Side-chain swaps in a minibinder against a Pseudomonas antitoxin domain protein

The target is an antitoxin Xre/MbcA/ParS toxin-binding domain-containing protein from Pseudomonas.

Target sequence: MVVALGEELKVTPVKPSAILAGVRIENLSHLELVFLVKKGFALEALNEMLNVSELYSSKKILTRIMGKSIRTLKRHVLQRGPLLLNEYQSAVALQYALVLEHASLAFGNQRLAENWLKKPCNQFEGEIPLELIDNFWGYRLITDYLERVISGVYQ

Starting binder sequence: MRERIAELRREIQTASMEELREIRRETRRILRRPFREGDDQLWFEGARLWTGIEEARRILAEAAS

Predicted starting complex, target first:
Amino acid sequence: MVVALGEELKVTPVKPSAILAGVRIENLSHLELVFLVKKGFALEALNEMLNVSELYSSKKILTRIMGKSIRTLKRHVLQRGPLLLNEYQSAVALQYALVLEHASLAFGNQRLAENWLKKPCNQFEGEIPLELIDNFWGYRLITDYLERVISGVYQ
Amino acid sequence: MRERIAELRREIQTASMEELREIRRETRRILRRPFREGDDQLWFEGARLWTGIEEARRILAEAAS
Repeated sequence: MVVALGEELKVTPVKPSAILAGVRIENLSHLELVFLVKKGFALEALNEMLNVSELYSSKKILTRIMGKSIRTLKRHVLQRGPLLLNEYQSAVALQYALVLEHASLAFGNQRLAENWLKKPCNQFEGEIPLELIDNFWGYRLITDYLERVISGVYQ
Repeated sequence: MRERIAELRREIQTASMEELREIRRETRRILRRPFREGDDQLWFEGARLWTGIEEARRILAEAAS
């Protein structure tokens, strides 16, 4: 029978999306996800989520999502207090989290997922998946492919 | 410094509104100190502490209404 519910931060490994959102999101409706994204994720939650992966933890991705340098972000926080991502930044942050989760599932573990993300992909005409994540159509391309891998369509 | 941040995070859980103001002042002092470039993650731990303070204050304000 169904036992476990959205208990967050148990001793089990925590998914990137749960780190970003502060709650487990897999049981949320799409409308509930829309409202979470509109509310915005915390800057430090974004940083923590990106640090689950050496591939994501370069300051390059953080500053790309935020559109500001680390120094500028620190100055903002000191002057204005905690910073929330806006809706666009939050949507892109969630795209990064979900791609890492799905690729880890598709390829068996996070290390294999990271290897796939950083290399040219023949299925994407030689494009590097990591560089496509922050574009909505790139995200769709990646998730459609990963879903086919998970379901066994690609063998 | 890492130990002090962890201690303050625990104190937030039972802090009064006045105690939260004191913790926030100390957190701001922590965030103002110079950090080596490789210490960005420690800075983010301090920023996370500030977020927790504001959430605790919000919860206490709602309970008072």

All structures and outcomes here are computed predictions, and none has been checked by experiment.

Binding with tryptophan 43 to aspartate is predicted to worsen sharply. In the starting design, the incumbent until a variant beats it, Trp43 lies against the target's Lys74 and Val77. With aspartate, the binder cannot be placed reliably, probably because a short, charged group cannot cover that surface as a ring does.

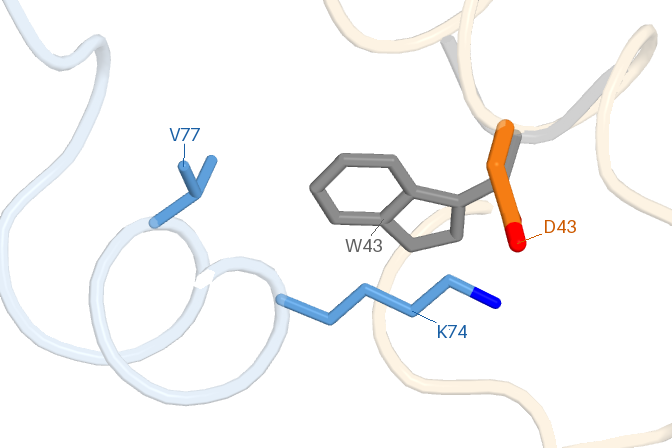
Tryptophan 43 (old, gray) to aspartate (new, orange), overlaid on the earlier pose, with target Lys74 and Val77 (blue). Only one of the repeated predictions is pictured each time, with dashes for its possible hydrogen bonds; the text counts only contacts that most of the models share.

The predicted outcome of arginine 28 to alanine, alanine 47 to tyrosine and arginine 48 to asparagine is a large loss of target engagement. No dependable complex emerges. Removing Arg48's salt bridge to target Glu48 could hurt, as could crowding a tyrosine beside target Glu44, but the effects cannot be separated.

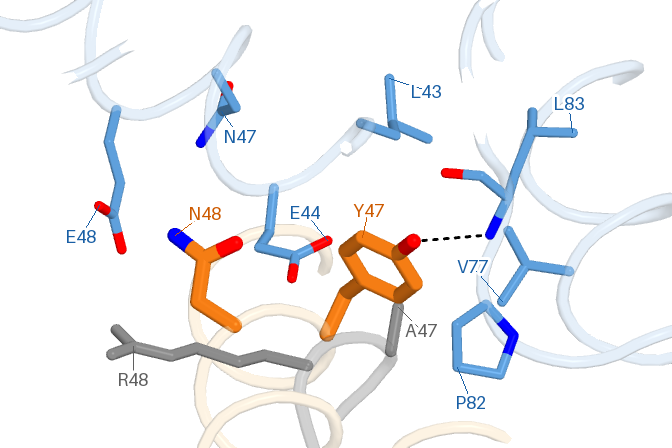
Alanine 47 to tyrosine and arginine 48 to asparagine, with target Glu44, Glu48 and Val77.

For tryptophan 50 to serine, modelled binding to the target is lower. Trp50, on the binder's third helix, covers the target's Val77 and its loop residues Gly81 and Pro82. Serine only grazes that proline, suggesting that this patch needs a broader side chain.

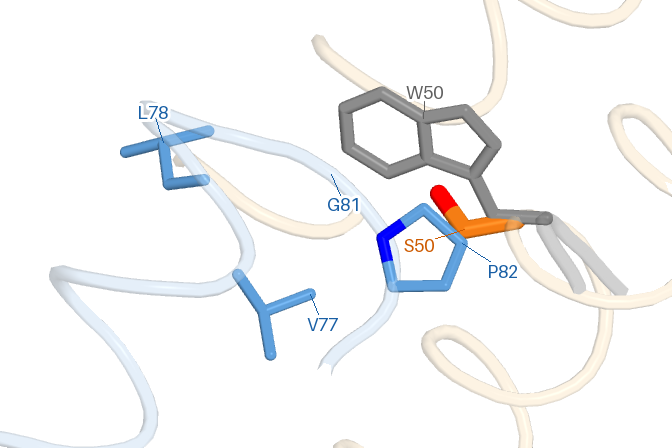
Tryptophan 50 to serine, with target Val77, Gly81 and Pro82.

For the variant combining leucine 31 to alanine, glutamine 41 to aspartate and tryptophan 50 to leucine, the computed strength of binding shrinks. Position 41 loses its hydrogen bonds to target Asn47 and Asn51, and Leu50 reaches only target Pro82. New contacts from binder Phe35 to target Arg71, Lys74 and Arg75 apparently do not compensate.

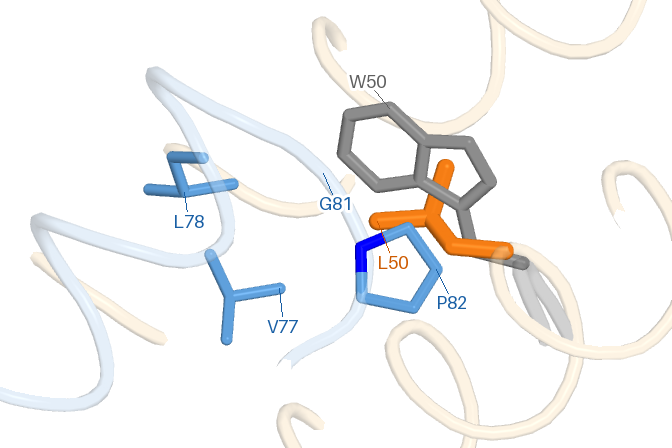
Tryptophan 50 to leucine, with target Val77, Gly81 and Pro82.

There is reason to expect that swapping arginine 28 to lysine, glutamate 37 to lysine and phenylalanine 44 to methionine makes binding much weaker. The variant has no convincing bound arrangement. It lacks the ring that sat among target Leu43, Glu44, Asn47 and Leu62, and it puts a positive charge near target Lys59; either may contribute.

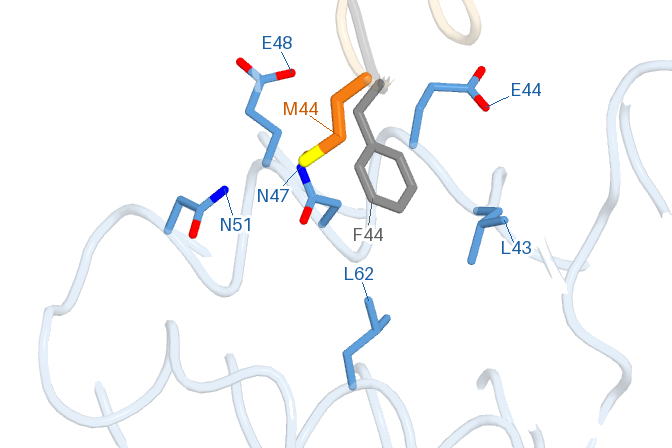
Phenylalanine 44 to methionine, overlaid on the earlier pose, with target Leu43, Glu44, Asn47 and Leu62.

Binding with arginine 28 to histidine, tryptophan 43 to tyrosine and phenylalanine 44 to leucine is predicted to worsen. The binder docks differently, with Tyr43 against target Glu44, Val77 and Pro82, and Leu44 against target Glu44, Ala45 and Glu48. Binder His28 hydrogen-bonds to the target backbone at Leu78 and Gly81, but the new contacts seem a poor trade for the old.

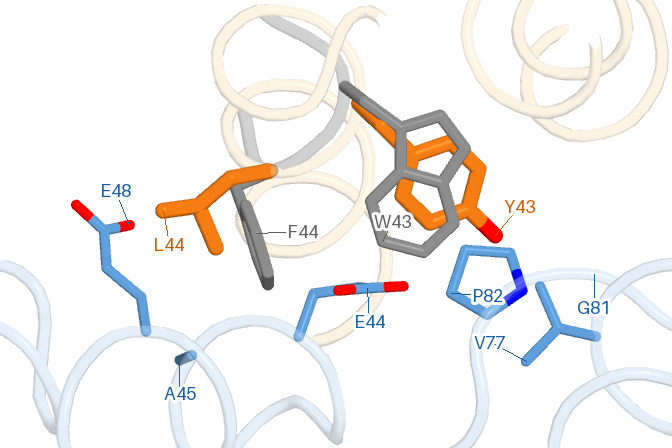
Phenylalanine 44 to leucine and tryptophan 43 to tyrosine, with the old binder overlaid on the new pose near target Glu44, Glu48 and Val77.

The expected outcome of aspartate 40 to glutamate, tryptophan 43 to glutamate and threonine 51 to leucine is a heavy loss of engagement. The binder's placement becomes uncertain. An acid again replaces the ring at 43, while the other swaps may disturb Asp40's salt bridges to target Lys59 and Lys74 and remove Thr51's hydrogen bond to target Glu44.

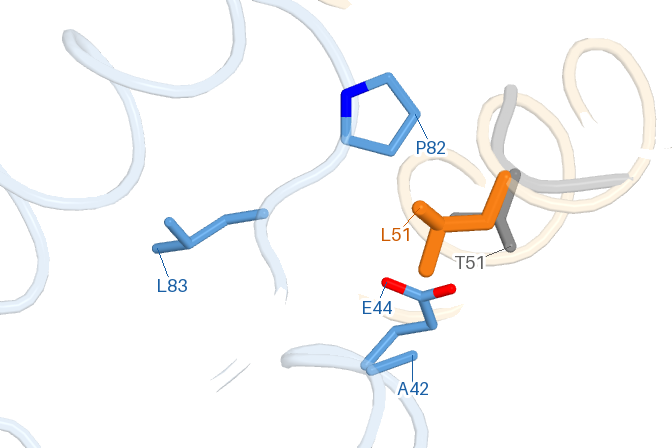
Threonine 51 to leucine, overlaid on the earlier pose, with target Glu44 and Pro82.

For alanine 47 to leucine, predicted binding to the target is higher. Alanine hardly reaches target Glu44, whereas leucine nestles against target Leu43, Glu44, Val77 and Pro82. It probably fills a mostly nonpolar gap that the methyl group left open. This variant becomes the incumbent.

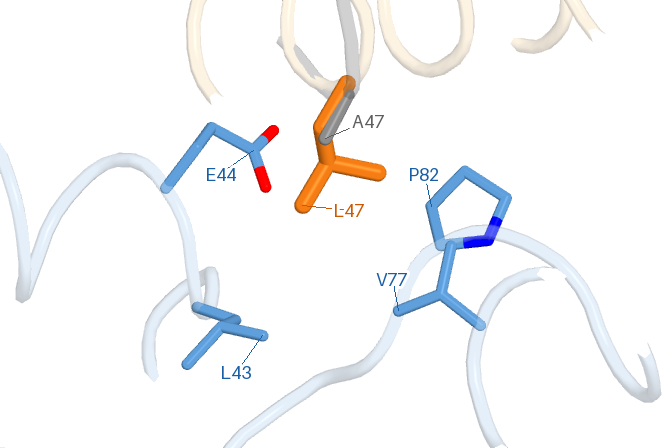
Alanine 47 to leucine, with target Leu43, Glu44, Val77 and Pro82.

For the phenylalanine 44 to asparagine variant, the modelled strength of binding shrinks. The smaller, polar side chain merely brushes target Asn47, apparently leaving the ring's site unfilled. Binder Gln41 also loses its hydrogen bonds and Leu47 parts from target Leu43, although binder Arg28 and Phe35 gain contacts.

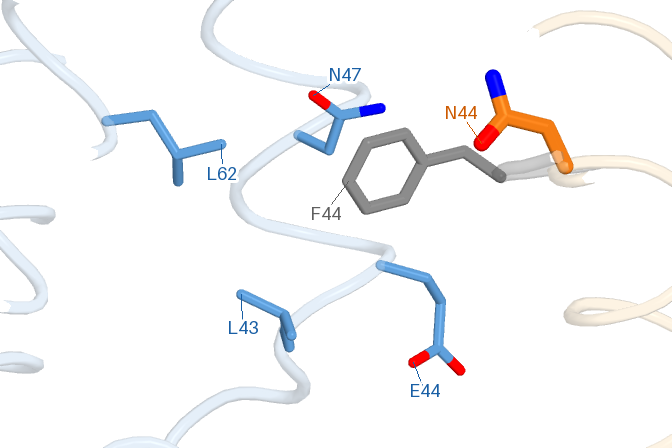
Phenylalanine 44 to asparagine, with target Leu43, Glu44, Asn47 and Leu62.

There is reason to expect that swapping leucine 31 to tyrosine, phenylalanine 35 to leucine and glutamate 37 to phenylalanine makes binding far weaker. These second-helix swaps remove Glu37's salt bridge to target Lys59, and the binder shifts. Its Trp50 leaves target Val77 and Gly81, and its Leu47 leaves target Leu43, so changes on one helix seem to unseat the next.

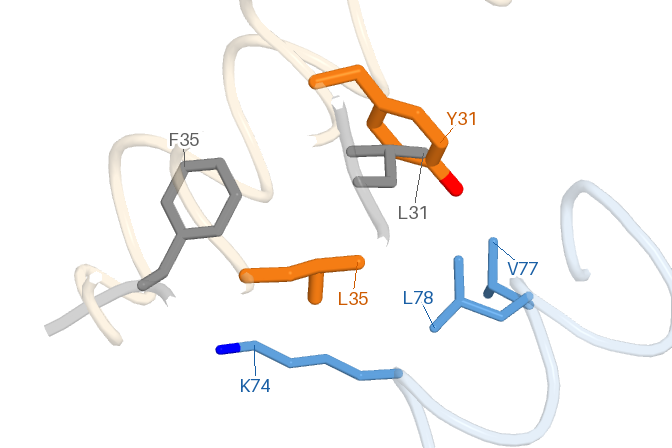
Leucine 31 to tyrosine and phenylalanine 35 to leucine, with target Lys74, Val77 and Leu78.

Binding with phenylalanine 44 to leucine alone is computed to worsen greatly. No trustworthy complex forms without the ring against target Leu43, Glu44, Asn47 and Leu62, which suggests that being hydrophobic is not enough here. The contacts do not explain why leucine fares worse than asparagine.

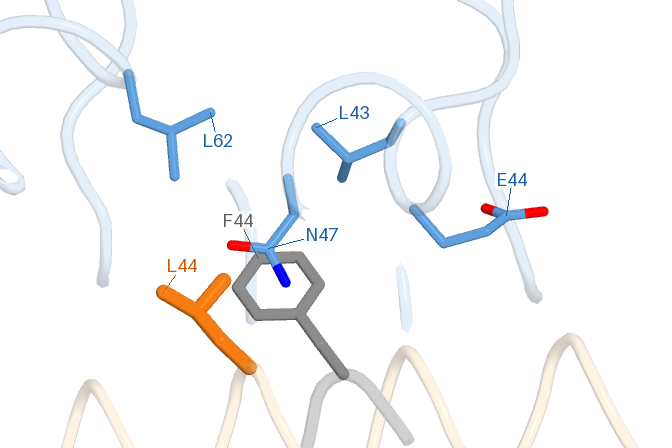
Phenylalanine 44 to leucine, with target Leu43, Glu44, Asn47 and Leu62.

The predicted outcome of phenylalanine 44 to leucine, arginine 48 to phenylalanine and glutamate 54 to leucine is a steep loss of engagement. The binder again finds no reliable position. Leu44 alone could account for that, and the added hydrophobic groups, one replacing the salt bridge to target Glu48, bring no rescue.

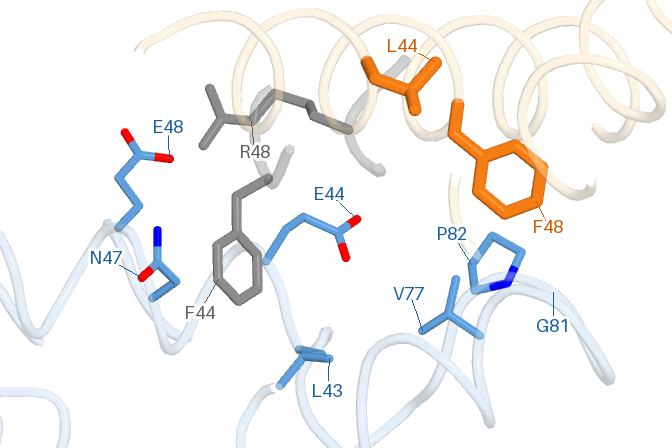
Phenylalanine 44 to leucine and arginine 48 to phenylalanine, overlaid on the earlier pose, with target Glu44, Asn47 and Glu48.

For arginine 28 to valine, glutamine 41 to methionine and threonine 51 to valine, expected binding is lower. Val51 rests on target Glu44 and Pro82 but lacks the hydroxyl that bonded to the glutamate, and Met41 gives up the hydrogen bonds to target Asn47 and Asn51. Binder Phe44 and Leu47 also lose some packing, so the cost may be shared.

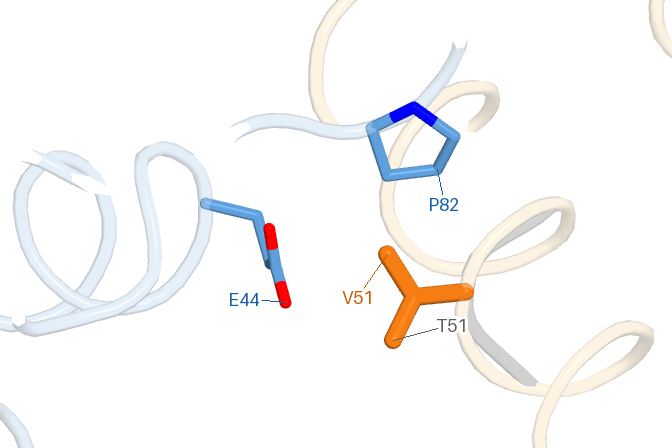
Threonine 51 to valine, with the old binder overlaid on the new pose near target Glu44 and Pro82.

For the variant with leucine 47 to alanine, tryptophan 50 to leucine and alanine 56 to arginine, the predicted strength of binding shrinks. Ala47 only skims target Val77, Leu50 keeps just target Pro82, and Arg56 makes no lasting contact. Thinner coverage of this nonpolar patch is the likely cause.

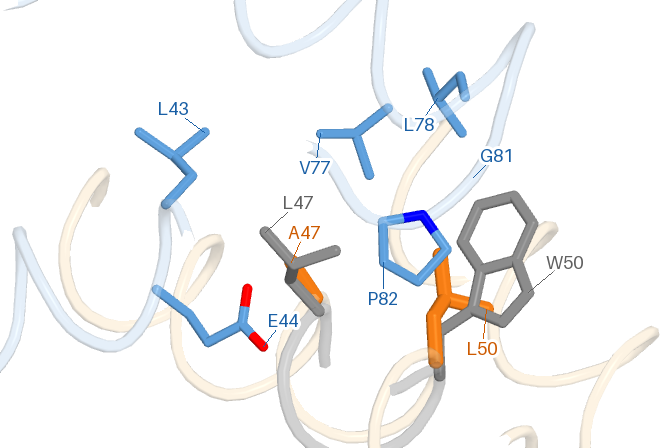
Leucine 47 to alanine and tryptophan 50 to leucine, with target Leu43, Val77 and Pro82.

There is reason to expect that swapping proline 34 to alanine, tryptophan 50 to tyrosine and isoleucine 53 to valine makes binding stronger. Tyr50 still covers target Val77, Gly81 and Pro82. Binder Arg28 gains a hydrogen bond to the backbone of target Leu78, and Phe35 meets target Arg71 and Lys74, while binder Gln41 loses its hydrogen bonds. Positions 34 and 53 have no stable target contact, though removing a proline may help the second helix settle. No single swap can be credited, and all three pass into the incumbent.

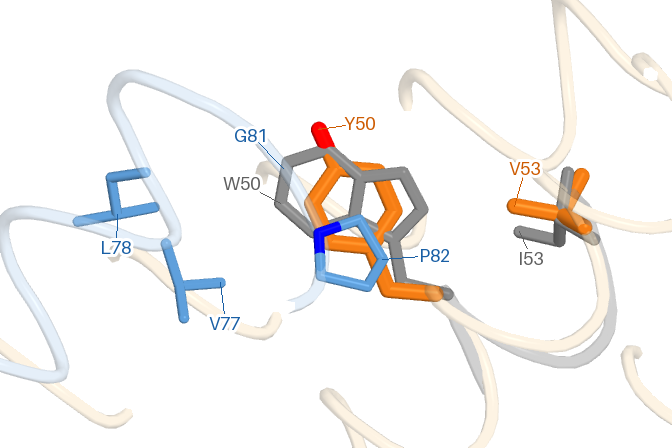
Tryptophan 50 to tyrosine and isoleucine 53 to valine, with target Val77, Gly81 and Pro82.

Binding with phenylalanine 35 to arginine, tryptophan 43 to phenylalanine and glutamate 45 to alanine is predicted to improve. Arg35 keeps target Lys74 and Leu78 but not Arg71, and Phe43 keeps target Lys74 and Val77 but not Leu43. Binder Leu31 now leans on target Leu78, while position 45 stays out of steady contact. These contacts do not clearly explain the gain, and the swaps enter the incumbent together.

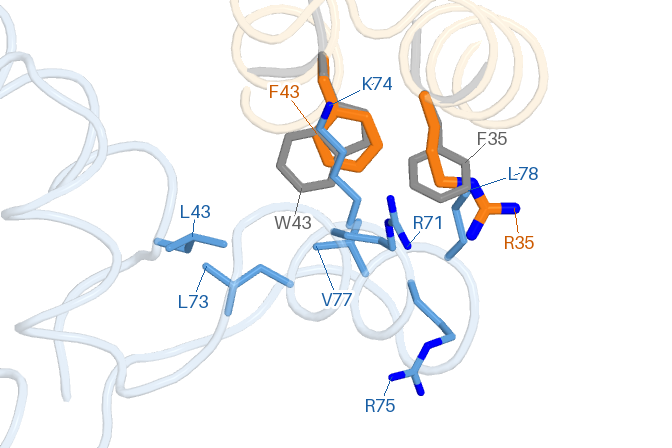
Phenylalanine 35 to arginine and tryptophan 43 to phenylalanine, with target Lys74, Val77 and Leu78.

This incumbent is the best design overall, with a confidently modelled interface and far better predicted binding than the start.

Final binder sequence: MRERIAELRREIQTASMEELREIRRETRRILRRARREGDDQLFFAGLRLYTGVEEARRILAEAAS

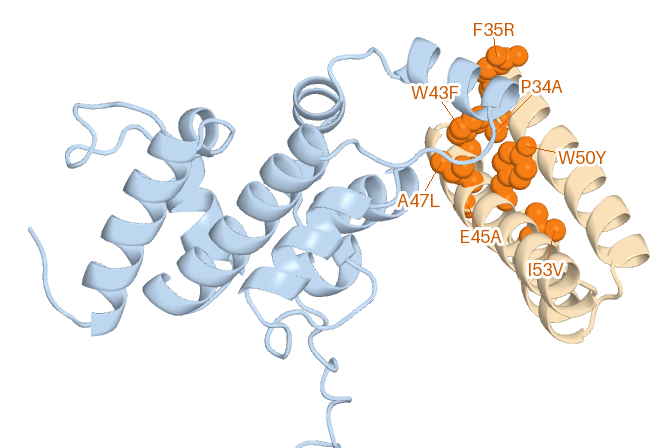
The final complex, with the target pale blue, the binder pale orange and side chains that differ from the start as orange spheres.

The predictions favor a binder whose third helix carries the interface through positions 43, 44, 47 and 50. They favor phenylalanine or tryptophan at 43 against target Lys74 and Val77, and phenylalanine at 44 against target Leu43, Glu44 and Asn47. Position 47 suits leucine, the only gain traced to a single swap, and position 50 suits tyrosine or tryptophan across target Val77, Gly81 and Pro82.

Around that core, the best design pairs Asp40 with target Lys59 and Lys74 and Thr51 with target Glu44, while its Glu54 touches target Pro82. Its second helix gathers Arg28, Leu31, Arg32 and Arg35 around target Leu78. The hydrogen bonds of binder Gln41 appear dispensable. The predictions disfavor acids at 43, losing the ring at 44 and shrinking 47 or 50 to small or nonaromatic side chains. Less certainly, since those swaps came in groups, they also disfavor replacing the polar residues at 37 and 51 with hydrophobic ones.